Researcher: The site centres on a proline in a loop of the target, transcription elongation factor GreA from Candidatus Roizmanbacteria.

The target sequence is: MHTMTRTFTYMTQEGFDAITKEYEELQSNRPEFVKKLTQAADMGDRSENAAYSFAKRKLRSTDSRLRFLKKVIDHTKVSVPKQTEYIEIGSHVTVKLNDAEFTLHIVGLHEADPLNKKVSYRSPVGGALLNRRVGDLVKIQLEDRVIKYVVVGISI

The starting 65-residue minibinder is: MSEEKKELVKLYKQLLAIIYANLSEEERKEVKEKNKKLLKDFIEKIKDPEEFKKAKKVVRAMAGL

How do they meet?

Modeller: Every structure and binding effect here is a computed prediction, not a measurement. The binder's three helices meet the target's loop around Pro114, with further contacts at a target helix bearing Phe68 and at nearby strands. Each design makes replacements in the best binder so far, the template.

Researcher: What does Leu15Phe do to recognition of the target?

Modeller: Predicted recognition suffers. Leu15, in the binder's first helix, rests against the target's Pro114, whereas the phenylalanine design has no reliable placement. A rigid aromatic ring may be too bulky there.

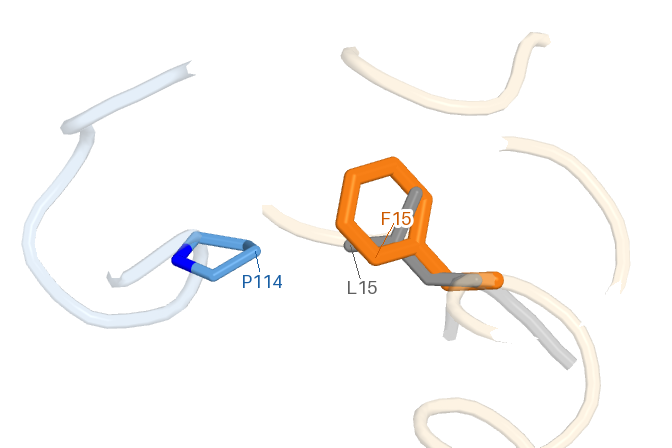
Leu15Phe beside the target's Pro114, with the old side chain gray, the new one orange and target residues blue. Here and below, any dashes link polar atoms that lie close in one sampled model; the text goes by what most predictions agree on, which may be fewer bonds.

Researcher: After Leu38Phe, how well does it bind?

Modeller: Much less well, by prediction. Leu38, in the second helix, lies against the target's Asp113. With phenylalanine the docking becomes uncertain, so crowding of that loop is only an inference.

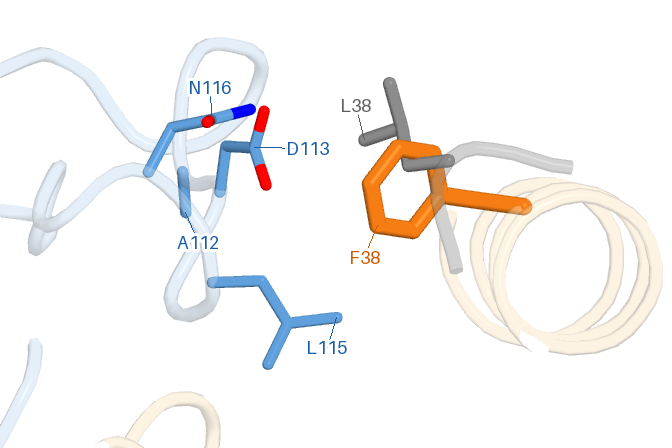
Leu38Phe with the target's Ala112, Asp113, Leu115 and Asn116.

Researcher: Is binding better or worse with Gly64Ser?

Modeller: The prediction is far worse. Gly64, in the binder's tail, hydrogen-bonds through its backbone to the target's Arg145, and the serine design finds no dependable arrangement. Glycine allows backbone angles that other residues resist, which this tail may need.

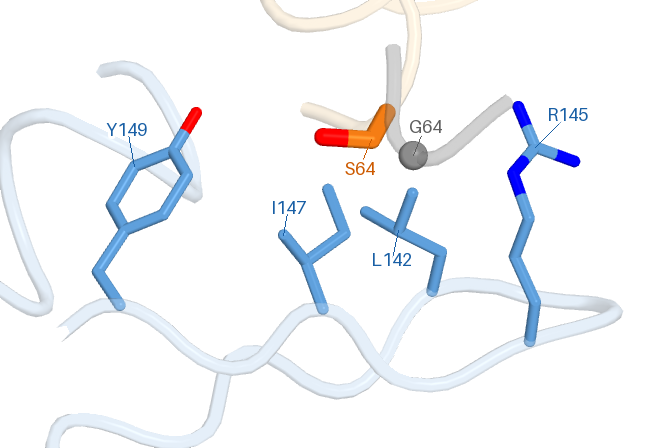
Gly64Ser laid onto the earlier pose, near the target's Leu142, Arg145, Ile147 and Tyr149.

Researcher: How does Ile18Gln/Lys34Arg affect recognition?

Modeller: Predicted recognition improves greatly, and this becomes the template. In the first helix, Gln18 keeps the isoleucine's contact with the target's Leu142. In the second, Lys34 hydrogen-bonds to the backbone of the target's His110, while Arg34 also reaches the backbone of Leu109 and Ala112 and leans on His110. The binder's Glu30 gains a hydrogen bond to that histidine, though its Met62 leaves the target's Leu104. Arginine's broad guanidinium group suits a run of backbone carbonyls, but the replacements arrive together, so neither gets sole credit.

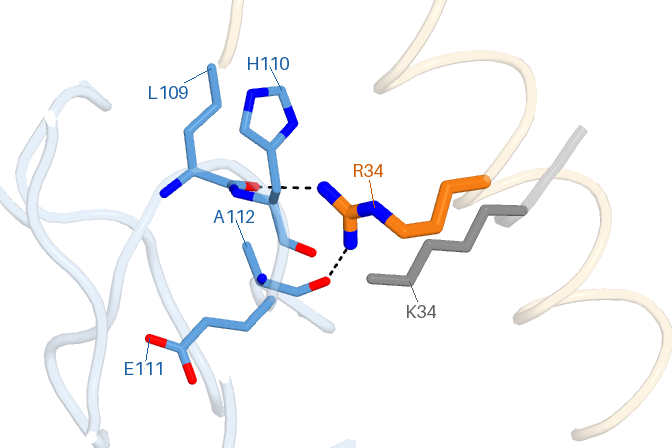
Lys34Arg with the target's Leu109, His110, Glu111 and Ala112.

Researcher: How well does it bind after Glu30Asn?

Modeller: Much less well, the model suggests. Glu30, in the second helix, touches the target's Phe68 and hydrogen-bonds to His110; asparagine keeps only Phe68. The binder's Arg34 also shifts from the target's Leu109 to Glu111. The shorter, neutral side chain probably lacks the reach or charge needed.

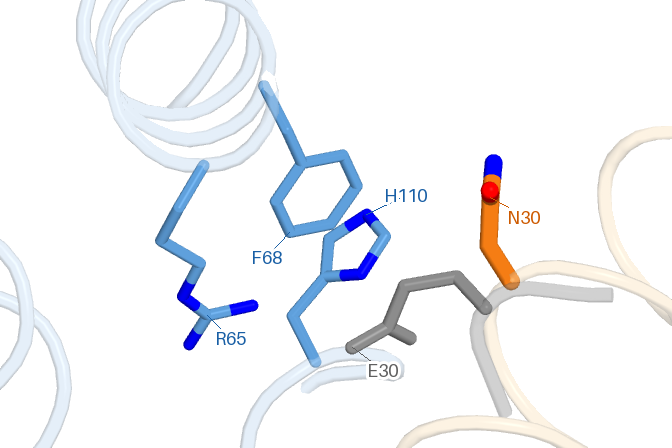
Glu30Asn with the target's Arg65, Phe68 and His110.

Researcher: Does Ala63Val come out better or worse than the template?

Modeller: Worse, as predicted binding goes. At the end of the third helix, both residues make a backbone hydrogen bond to the target's Arg145, so contacts don't explain it. Valine's branching may sit poorly in a helix.

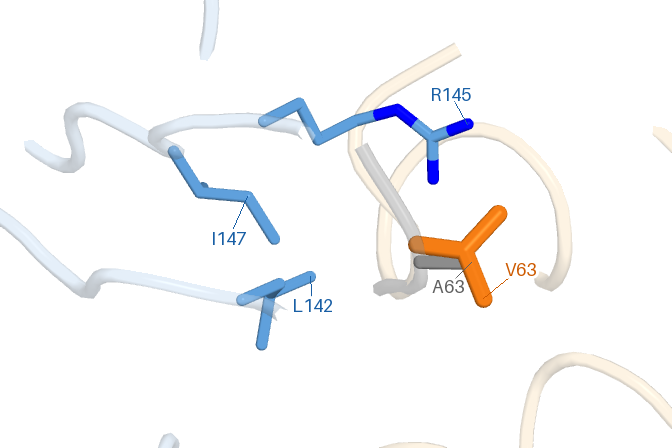
Ala63Val with the target's Leu142, Arg145 and Ile147.

Researcher: What is the effect of Glu30Phe on recognition?

Modeller: Computed recognition suffers badly. The ring still touches the target's Phe68 and His110 but cannot make glutamate's hydrogen bond to the histidine. The binder's Arg34 again loses the target's Leu109 backbone. Together with asparagine, this suggests that the carboxylate matters more than simply filling the space.

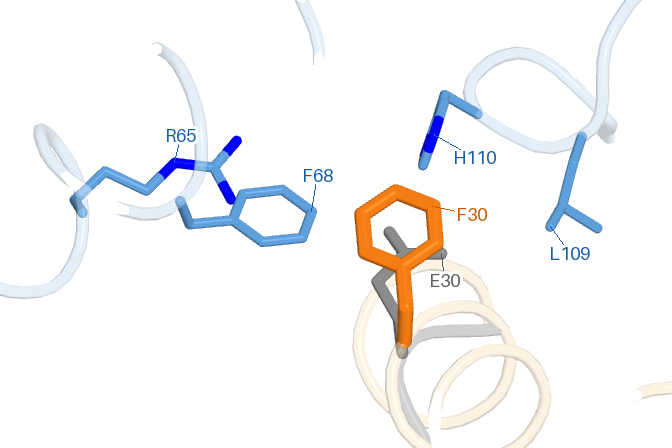
Glu30Phe with the target's Arg65, Phe68, Leu109 and His110.

Researcher: And binding after Asn22Tyr?

Modeller: It is expected to be much weaker. Asn22, in the loop after the first helix, only grazes the target's Pro124, and with tyrosine the binder's position is unresolved. A light contact need not mean there is room for a large ring.

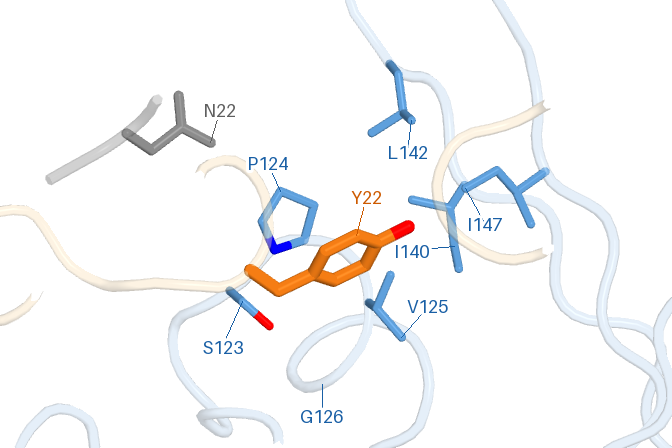
Asn22Tyr laid onto the earlier pose, near the target's Ser123, Pro124, Val125 and Leu142.

Researcher: Tell me whether Arg34Met binds better or worse.

Modeller: Far worse, in the prediction. Methionine lies against the target's Phe68 and His110 but cannot supply arginine's hydrogen bonds to the Leu109, His110 and Ala112 backbone. The binder's Gly64 also loses its bond to the target's Arg145. Gains elsewhere, including a salt bridge from the binder's Glu30 to the target's Lys71, don't compensate. Position 34 appears to need hydrogen-bond donors.

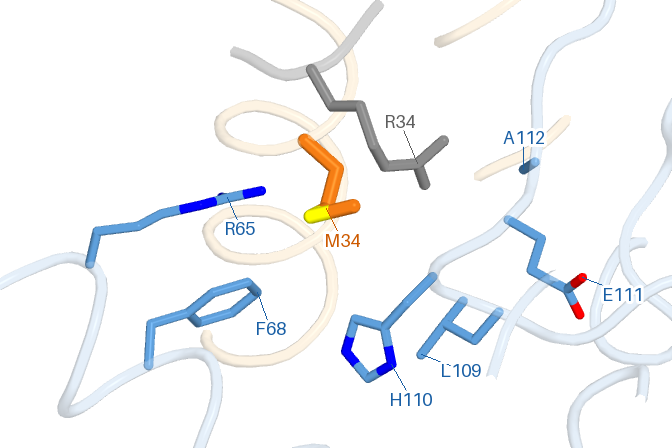
Arg34Met with the target's Phe68, Leu109, His110, Glu111 and Ala112.

Researcher: How does recognition respond to Leu16Trp/Gly64Glu?

Modeller: It drops sharply in the model. Leu16, in the first helix, has no persistent target contact in the template, while Gly64 bonds to the target's Arg145. The new design has no trustworthy docking. Either replacement could be responsible, although the result agrees with the serine design in favoring glycine.

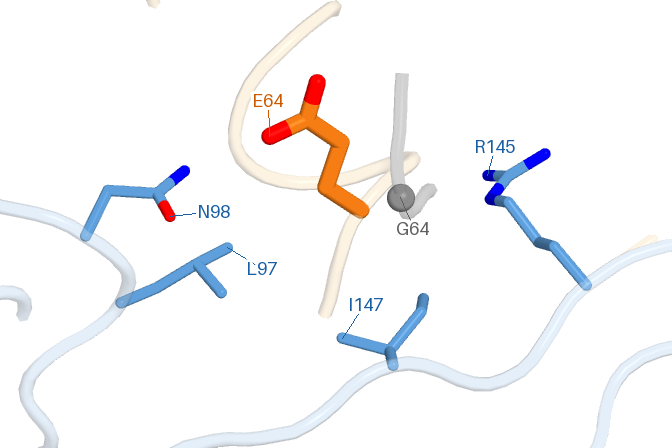
Gly64Glu with the target's Leu97, Asn98, Arg145 and Ile147.

Researcher: After Glu26Ser/Glu30Ser, how well does it bind?

Modeller: Much less well, according to the prediction. Glu26, early in the second helix, forms a salt bridge with the target's Lys71, which serine cannot replace. Ser30 keeps the target's Phe68 but loses His110. The binder's Arg34 slips from the target's Leu109 to Glu111, and its Gly64 releases Arg145. Removing acids beside a lysine and a histidine is plausibly costly, though their shares can't be separated.

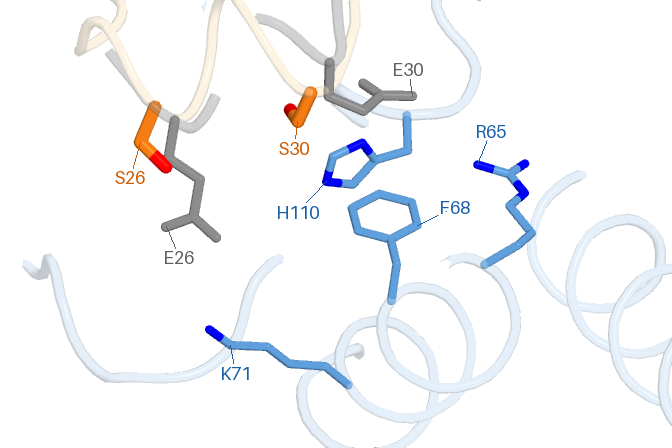
Glu26Ser/Glu30Ser with the target's Arg65, Phe68, Lys71 and His110.

Researcher: Is Leu38Ile better or worse?

Modeller: Predicted binding is worse. Isoleucine keeps leucine's contact with the target's Asp113, and the binder's Met62 even regains the target's Leu104, so the contacts offer no explanation. Given the phenylalanine result, leucine's particular shape may matter.

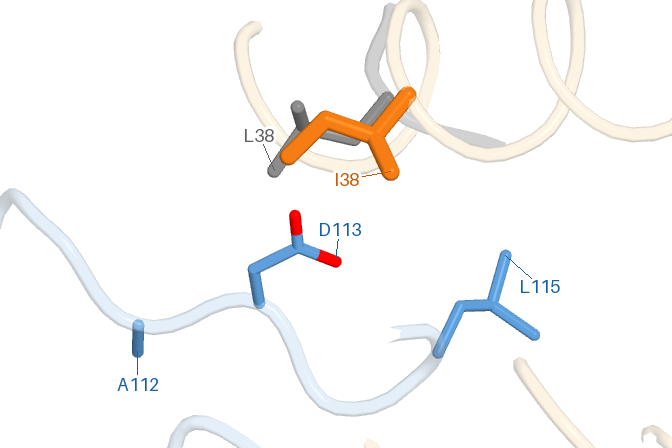
Leu38Ile with the target's Ala112, Asp113 and Leu115.

Researcher: What happens to recognition with Ala63Phe?

Modeller: It suffers in the model. Alanine's backbone bond to the target's Arg145 disappears, as does that of the binder's Gly64, and the ring merely brushes the target's Leu142, Arg145 and Ile147. Both larger residues fare worse than alanine, suggesting that this helix end prefers a small side chain.

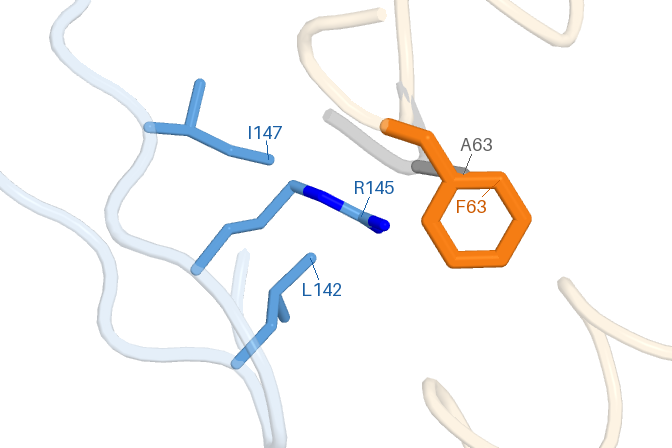
Ala63Phe with the target's Leu142, Arg145 and Ile147.

Researcher: How well does it bind after Glu51Val?

Modeller: Better, by prediction, so this becomes the template. Neither residue at this third-helix position stays in contact with the target. Elsewhere, the binder's Met62 gains the target's Lys117, and its Leu39 loses the target's Leu115. Any benefit is presumably indirect; the contacts don't account for it.

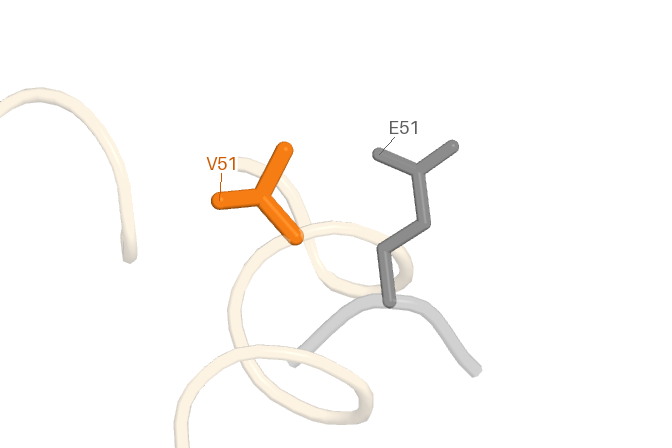
Glu51Val, with no target residue close enough to be drawn.

Researcher: Does Val58Trp leave binding better or worse?

Modeller: Far worse, as computed. Val58, in the third helix, sits against the target's Leu115 and Lys117. Tryptophan trades Leu115 for Phe102 and Leu104, and hydrogen-bonds to the Pro114 backbone. However, the binder's Ala61 loses its backbone bond to the target's Tyr149, and Met62 and Glu27 lose the target's Lys117 and Leu109, respectively. The large ring seems to make its own contacts at the expense of others.

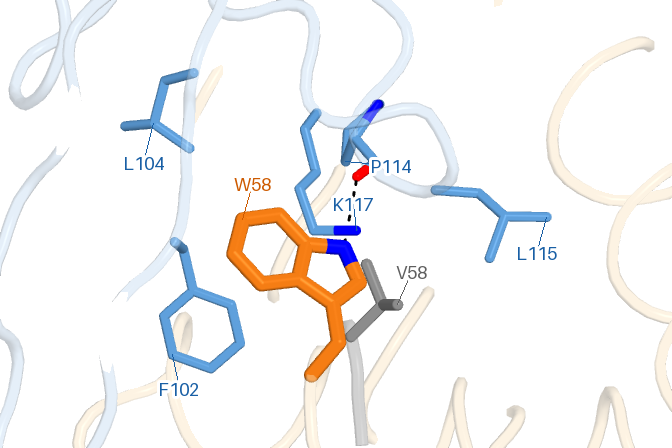
Val58Trp with the target's Phe102, Leu104, Pro114, Leu115 and Lys117.

Researcher: What does Ile19Pro mean for recognition?

Modeller: Predicted recognition declines. Ile19, in the first helix, nestles against the target's Leu109, Arg122 and Ser123, while proline only skims Arg122. The binder's Gln18 leaves the target's Leu142, and its Glu27 loses a salt bridge to Arg122, although its Lys10 and Gln14 pick up the target's Asp144. Proline lacks the amide hydrogen that a helix uses, so it may distort this one.

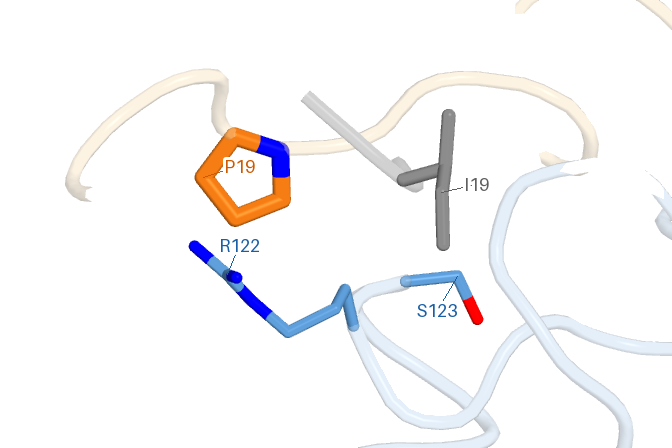
Ile19Pro, with the old binder laid onto the new pose, beside the target's Arg122 and Ser123.

Researcher: After Leu15Ile, how does it bind?

Modeller: Better, the model suggests, and this is now the template. Isoleucine keeps leucine's contact with the target's Pro114. The binder's Gln14, Ile19 and Ala21 gain the target's Arg145, Ala112 and Pro124, respectively, while Ile19 gives up Ser123 and the binder's Leu65 gives up Arg145. Set beside phenylalanine, this suggests that a compact aliphatic side chain seats the helix more comfortably.

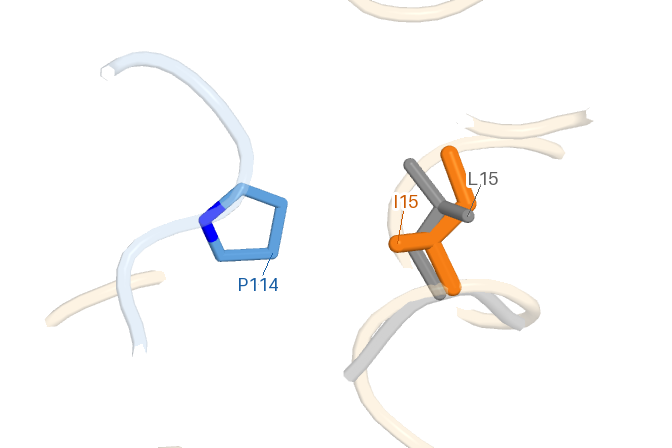
Leu15Ile beside the target's Pro114.

Researcher: Is binding better or worse with Glu26Tyr/Glu30Ser?

Modeller: Worse, in the prediction. In this template both glutamates form salt bridges with the target's Lys71, and Glu30 also meets Phe68. Tyr26 hardly reaches the lysine, and Ser30 only grazes the target's Phe68, Leu109 and His110. The binder's Asn22 also loses a hydrogen bond to the target's Arg122 backbone. Lost charge pairing is a likely cause, though neither replacement is isolated.

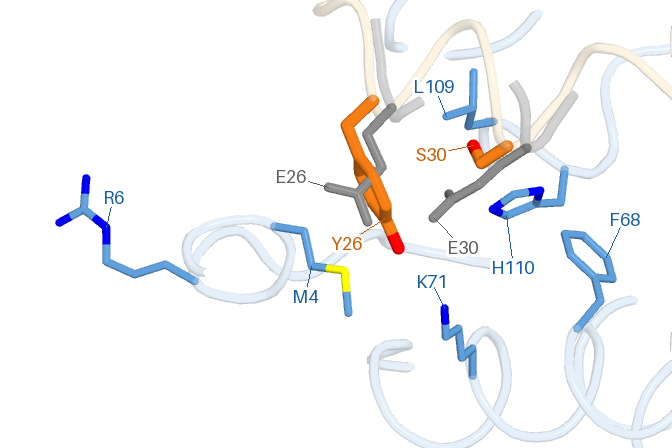
Glu26Tyr/Glu30Ser with the target's Phe68, Lys71, Leu109 and His110.

Researcher: Which design is best overall?

Modeller: The one carrying Leu15Ile/Ile18Gln/Lys34Arg/Glu51Val. It is predicted to bind far better than the starting design, and its interface is modelled with confidence.

Its sequence is: MSEEKKELVKLYKQILAQIYANLSEEERKEVKERNKKLLKDFIEKIKDPEVFKKAKKVVRAMAGL

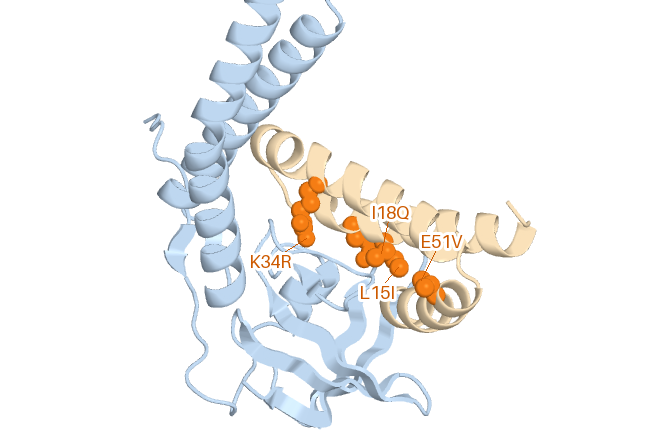
The whole final complex, with the target pale blue, the binder pale orange and side chains that differ from the start as orange spheres.

Researcher: So what does this target want from a binder?

Modeller: The predictions favor a close nonpolar fit around the target's Pro114 and Leu115, supplied by the binder's Tyr12, Ile15, Leu16, Phe42 and Val58, with Ile19 against the target's Ala112. They favor arginine at binder position 34, donating hydrogen bonds to the target's His110 and Ala112 backbone. Glutamates at binder positions 26 and 30 pair with the target's Lys71, and another at 27 pairs with its Arg122. The binder's Ala61 and Met62 meet the target's strands at Phe102, Leu104 and Tyr149.

They also favor keeping the binder's Asn22, Leu38, Ala63 and Gly64, even though some make little direct contact. They disfavor aromatic rings at binder positions 15, 22, 30, 38, 58 and 63, proline at 19, and removing the charge at 30 or 34. On this surface, modest side chains and well-placed polar groups fare better in the predictions than added bulk.